User: The target is a YdhG-like domain-containing protein from Actinomycetota, possibly just one domain of it, and the binder is a 94-residue minibinder.

Target: MWPPCLATRGWSCQNYVVAKNEVDAYLAGCPQPQRSTLQALRASIKKILPDAEETIYYGVPAYKVEGRGVAGFASFKKHCSYFPMSGSVLVQLPNELAAFVTTKGALQFPIDKPLSHILVKKLIKTRLAEIPSKGR

Starting binder: QDEFDPELFLDEFTESSRPSNPGFLVNAAVSIAKKSGSARAVRRIAQRLPERDAKTLFSRLLRARRRISPRVIETVERVLERRFPGVNFRFERQ

A model of the two together, with the target as the first chain:
Amino acid sequence: MWPPCLATRGWSCQNYVVAKNEVDAYLAGCPQPQRSTLQALRASIKKILPDAEETIYYGVPAYKVEGRGVAGFASFKKHCSYFPMSGSVLVQLPNELAAFVTTKGALQFPIDKPLSHILVKKLIKTRLAEIPSKGR
Amino acid sequence: QDEFDPELFLDEFTESSRPSNPGFLVNAAVSIAKKSGSARAVRRIAQRLPERDAKTLFSRLLRARRRISPRVIETVERVLERRFPGVNFRFERQ
Repeated sequence: MWPPCLATRGWSCQNYVVAKNEVDAYLAGCPQPQRSTLQALRASIKKILPDAEETIYYGVPAYKVEGRGVAGFASFKKHCSYFPMSGSVLVQLPNELAAFVTTKGALQFPIDKPLSHILVKKLIKTRLAEIPSKGR
Repeated sequence: QDEFDPELFLDEFTESSRPSNPGFLVNAAVSIAKKSGSARAVRRIAQRLPERDAKTLFSRLLRARRRISPRVIETVERVLERRFPGVNFRFERQ
């Protein structure tokens, strides 16, 4: 039996751990070194987007801002992938991504070499610039 | 509209890019089947799953068939029959 809310620590029960547990569960199921590498990416994303909704979206960890996907990632046997959640982000960063394998919607990186915080920031900033302001 | 196309990030699910956690690919395929209904995207995932996870996927699609296009289910069935000949995906044994 689970308490409906561990927010006896002062937060609403609807946000207590469900989304965080799902991404935690995803990472716990990843082998090393991918788990540590993606934990570093997660930390970078959360620093850049402290208020984003962290959830599982189409089976992978993803970060939403006002209902729009901004970032995501996945573990593979021979690489990790970063998902900008748009087909137009990666093409805007050709110099920064020259050393990486990319498609329109995925950036591949080594299982043991996290993306730099600076690069993650550029990826997210580029995606945020694509999203219209809420309301106008 | 600024709607994300889930097929964009699933285009990277190929046999050469095998995911380290195939259980989440099953969840992704079921989610795509229910939300967008893209038979192509679900087929790409079905082409990559180990046999055990492919059985799980097909079972979950059948259990949700009232919410999933029959075309998606048929597409997955054909892929699995080609990949695993002689395996009865509607039953546990031949």

What is the site like?

Advisor: It spans strands and loops of the target, with aromatic residues such as Tyr58, Phe76 and Phe83, and a loop bearing Lys77, Lys78 and His79. All structures and binding effects here are computed, and none is measured.

User: Call the best design so far the template, and build each variant on it. What does asparagine in place of Phe13 do to the starting binder?

Advisor: Phe13 is in the binder's first helix, with unknown partners because the starting design cannot be placed reliably on the target. The edit is predicted to diminish binding. The variant's placement is also uncertain, so contacts offer no explanation.

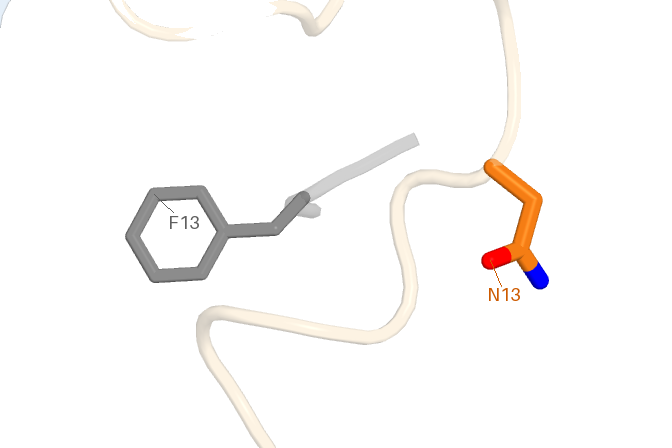
Asparagine in place of binder Phe13, with the old side chain gray and the new one orange; target residues, blue in close-ups, are too distant to appear here. The close-ups each come from a single predicted structure, whose polar contacts are dashed; the text follows the consensus of the predictions, so the two can differ.

User: How about histidine in place of Glu12 and aspartate in place of Ser20?

Advisor: These sit in the binder's first helix and the following loop, without assignable contacts. Together the edits are expected to diminish binding. No dependable pose emerges, and either edit could be responsible.

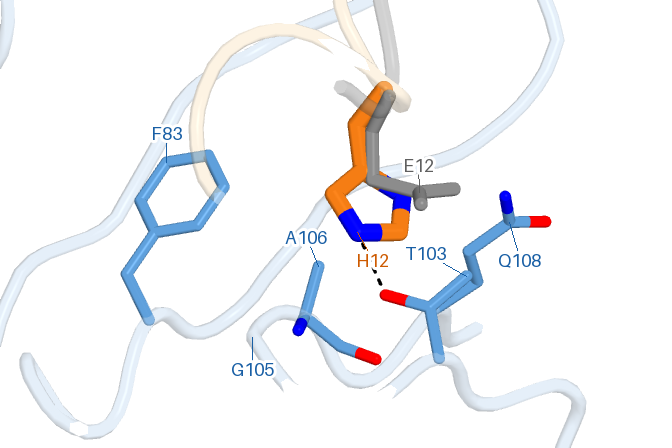
Histidine in place of binder Glu12, near target Phe83, Ala106 and Gln108.

User: And histidine in place of Arg18 with aspartate in place of Pro19?

Advisor: Both are in that binder loop, their partners likewise unknown. Predicted binding is about unchanged and the pose remains unresolved, so the template stays.

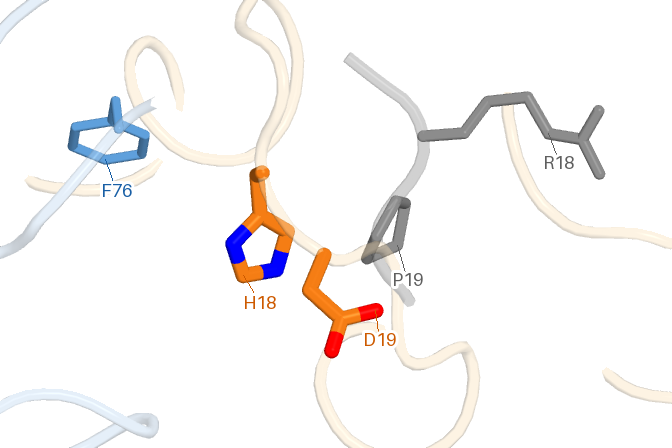
Histidine and aspartate in place of binder Arg18 and Pro19, with target Phe76.

User: What about glutamate in place of Ser20?

Advisor: This loop serine has no established contact to lose. The edit makes little difference to modelled binding, and where the binder sits is still unclear.

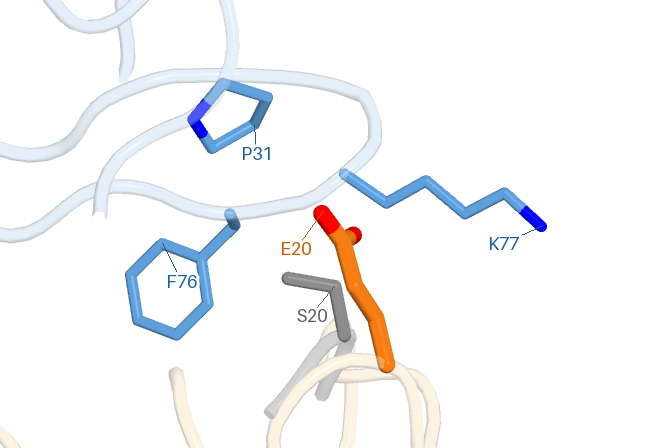
Glutamate in place of binder Ser20, near target Pro31, Phe76 and Lys77.

User: Asparagine in place of Asp2, plus glutamate in place of Ser31?

Advisor: Asp2 is near the binder's amino terminus and Ser31 is in its second helix, neither with known partners. Binding is predicted to hold roughly level, again without a trustworthy pose. Neither edit is kept.

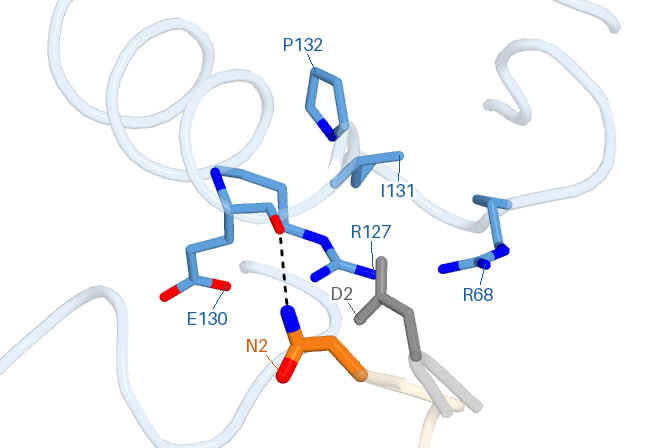
Asparagine in place of binder Asp2, near target Arg68, Arg127 and Glu130.

User: What of methionine in place of Phe24 and arginine in place of Lys35?

Advisor: Both old residues belong to the binder's second helix, with undefined contacts. This variant is predicted to boost binding greatly and becomes the template. A well-defined pose appears: Met24 rests against target Val60 and Phe76, while Arg35 lies against target Tyr57 and Tyr58, despite the like charge of target Lys64 nearby. Flexible methionine may fit where a rigid ring cannot, and arginine's flat end suits aromatic neighbours, but the two contributions cannot be separated.

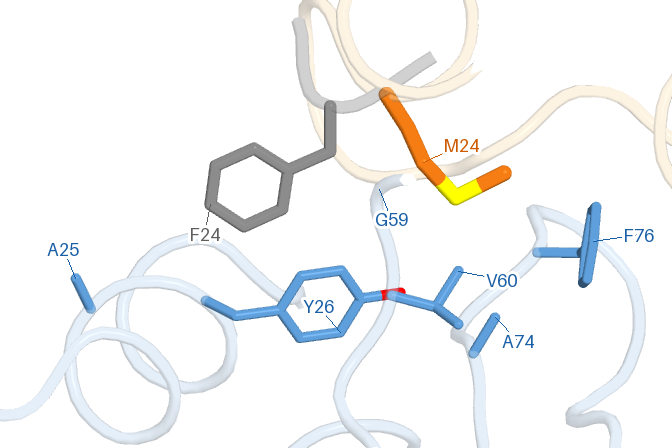
Methionine in place of binder Phe24, among target Tyr26, Val60 and Phe76.

User: On that template, what about serine in place of Pro19 and leucine in place of Ile32?

Advisor: Pro19 contacts target Phe76, and Ile32, in the binder's second helix, contacts target Tyr58. The edits sharply diminish predicted binding. The binder no longer has a reliable placement, perhaps because the loop loosens, leucine fits the tyrosine poorly, or both.

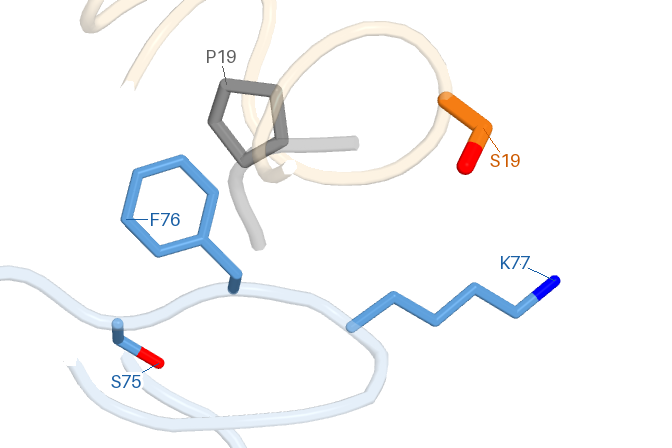
Serine in place of binder Pro19, overlaid on the template's pose beside target Ser75, Phe76 and Lys77.

User: And valine in place of Phe9 with methionine in place of Arg18?

Advisor: From the first helix, Phe9 reaches target Tyr58, Val60, Phe83 and Met85; binder Arg18 hydrogen-bonds to target Lys77, backbone to backbone. The pair is predicted to diminish binding. Met18 preserves the backbone bond, but Val9 retains only target Val60 and Phe83. Reduced hydrophobic coverage is a plausible cause, though neither edit is isolated.

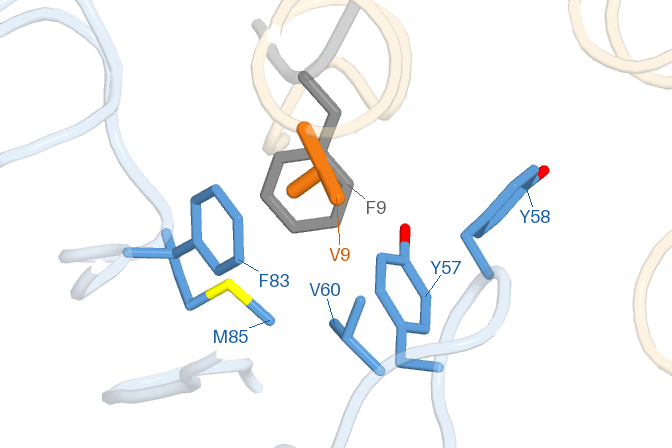
Valine in place of binder Phe9, with target Tyr58, Val60, Phe83 and Met85.

User: What happens with isoleucine in place of Asp2 and tyrosine in place of Glu12?

Advisor: Asp2 touches and hydrogen-bonds to target Tyr57. Glu12 nestles among target Phe76, Phe83 and Ala106, hydrogen-bonding to target His79, Ser81 and Gln108. Computed binding diminishes greatly. Ile2 makes a backbone hydrogen bond to target Arg68, and Tyr12 keeps some packing but none of glutamate's hydrogen bonds. Losing that network may account for much of the drop.

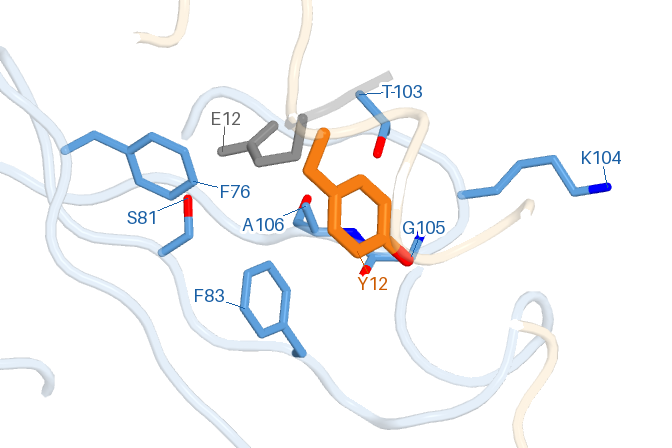
Tyrosine in place of binder Glu12, with target Phe76, Ser81, Phe83 and Ala106.

User: Isoleucine in place of Ser16?

Advisor: This binder loop residue only grazes target Phe76, His79 and Gln108. The edit is predicted to diminish binding substantially. Ile16 finds no lasting partner, and binder Ser17 loses its hold on target Lys78. The serine's own contacts hardly explain so large an effect; a bulky, branched side chain may distort the loop.

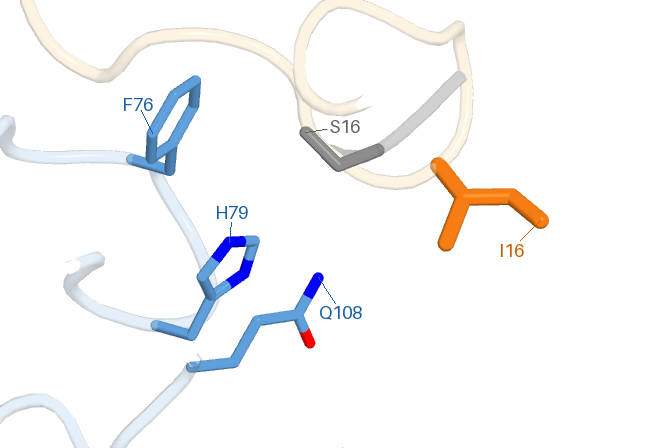
Isoleucine in place of binder Ser16, near target Phe76, His79 and Gln108.

User: What about proline in place of Arg18?

Advisor: Arg18 meets target Lys77 through their backbone hydrogen bond. Proline is predicted to boost binding, and this variant becomes the template. Pro18 keeps the bond and also packs against that lysine, while binder Ser20 gains a hydrogen bond to the backbone of target Phe76 as neighbouring contacts rearrange. Proline may steady the loop, and removing a positive charge near the target's lysines could also help.

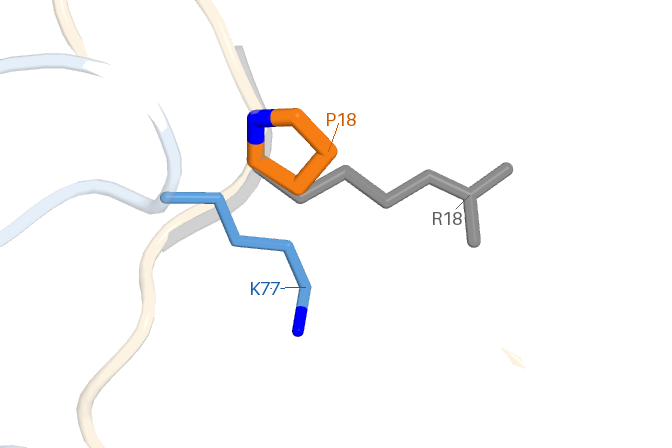
Proline in place of binder Arg18, beside target Lys77.

User: And aspartate in place of Pro6 with phenylalanine in place of Glu12?

Advisor: In the first helix, Pro6 leans on target Tyr58, and Glu12 still bonds to target His79, Ser81 and Gln108. Expected binding is heavily diminished. Asp6 hydrogen-bonds to target Tyr58, while Phe12 only packs, against target Phe76, Phe83 and Ala106. As with tyrosine, a ring seems a poor substitute for glutamate's polar tip, although the other edit may contribute.

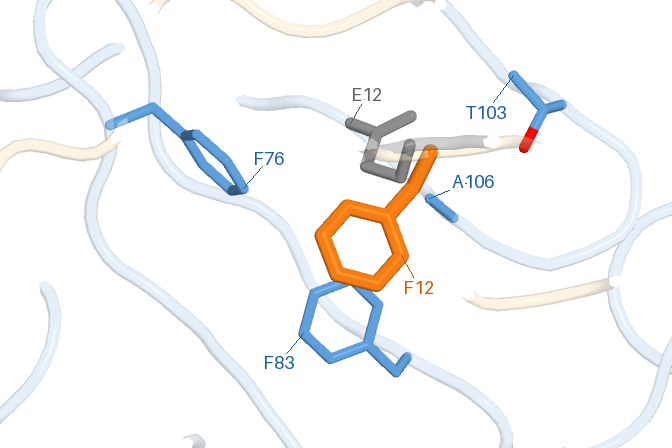
Phenylalanine in place of binder Glu12, with target Phe76, Phe83 and Ala106.

User: How about glutamate in place of Leu8 and aspartate in place of Ser20?

Advisor: Leu8, in the first helix, covers target Ser86 and Gly87. Ser20 fits against target Pro31 and Phe76, hydrogen-bonding to target Ser75 and the Phe76 backbone. The variant is predicted to diminish binding severely, and its pose becomes uncertain. Possibly a charged group is hard to accommodate at one or both positions.

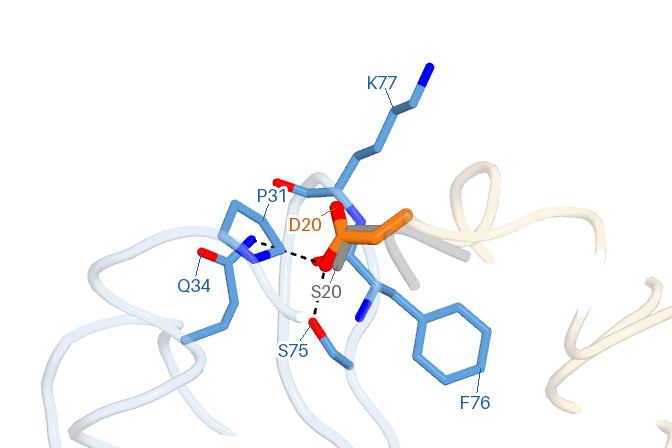
Aspartate in place of binder Ser20, near target Pro31, Ser75 and Phe76.

User: Isoleucine in place of Pro6, together with aspartate in place of Ser17?

Advisor: Pro6 touches target Tyr58; the loop's Ser17 lies against target Lys78 and hydrogen-bonds to its backbone and to target His79. These edits boost predicted binding, so both enter the template. Ile6 has no persistent target contact, whereas Asp17 keeps serine's interactions and adds a hydrogen bond to the backbone of target Lys77. A carboxylate probably suits this lysine-bearing loop, though Ile6 could help indirectly.

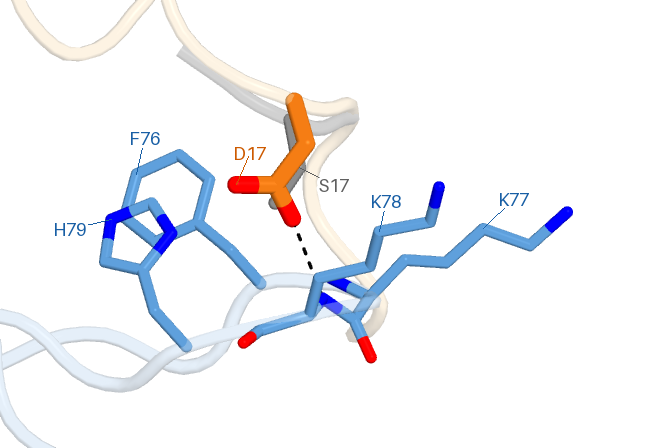
Aspartate in place of binder Ser17, beside target Lys77, Lys78 and His79.

User: What about aspartate in place of Glu3 and glutamate in place of Leu8?

Advisor: Glu3, early in the first helix, has no stable partner, and Leu8 now touches target Ser86, Gly87 and Gly105. Modelled binding diminishes. Asp3 forms salt bridges with target Arg68 and Arg127, but Glu8 shifts to target Lys104, and binder Phe9 loses target Tyr58 and Met85. The new charge pairs apparently do not make up for disturbed helix packing.

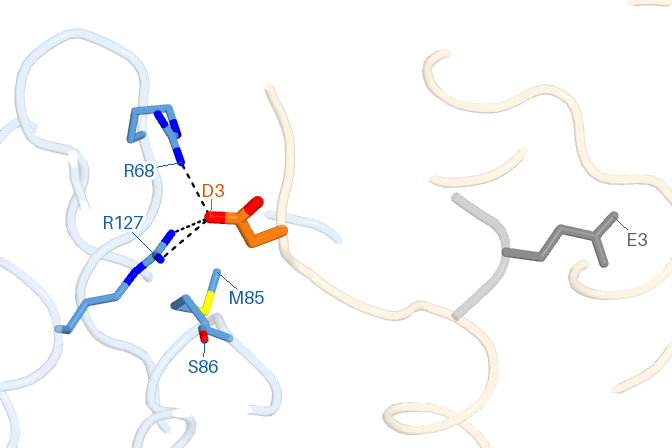
Aspartate in place of binder Glu3, with target Arg68, Ser86 and Arg127.

User: And alanine in place of Leu8 with aspartate in place of Glu12?

Advisor: Leu8 has those same partners, and Glu12 bonds to target His79, Ser81 and Gln108. Shortening both is predicted to diminish binding markedly. Ala8 touches target Lys104 instead, and Asp12 still bonds to target Ser81 and Gln108 but not His79. Reach may matter at either position, even with charge preserved.

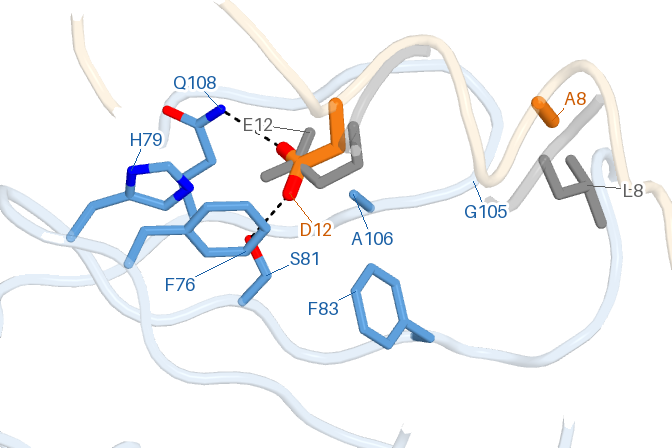
Alanine and aspartate in place of binder Leu8 and Glu12, with target His79, Ser81, Gly105 and Gln108.

User: Which design is best overall?

Advisor: It is the template carrying Ile6, Asp17, Pro18, Met24 and Arg35. It has a confidently modelled interface and is predicted to bind far better than the start.

Final binder: QDEFDIELFLDEFTESDPPSNPGMLVNAAVSIAKRSGSARAVRRIAQRLPERDAKTLFSRLLRARRRISPRVIETVERVLERRFPGVNFRFERQ

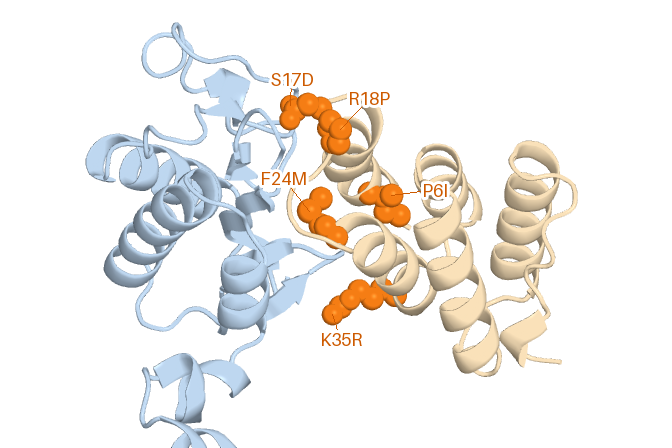
The whole final complex, with the target pale blue, the binder pale orange and side chains that differ from the start as orange spheres.

User: So what does this target want from a binder?

Advisor: The predictions favor hydrophobic packing around well-placed hydrogen bonds. In the binder's first helix, that means leucine at 8, phenylalanines at 9 and 13, and glutamate at 12, long enough to reach target His79, Ser81 and Gln108. In the binder's loop, they favor small serines at 16 and 20, aspartate at 17 and prolines at 18 and 19, along the target stretch from Ser75 to His79. In the second helix, they favor methionine at 24 against target Tyr26, Val60 and Phe76, with isoleucine at 32 and arginine at 35 against target Tyr58.

The clearest thing to avoid is isoleucine at binder position 16. With less certainty, because the edits come in pairs, the predictions also disfavor rings or a shorter acid at 12, a smaller side chain at 8 or 9, glutamate at 8, aspartate at 20, and serine at 19 combined with leucine at 32.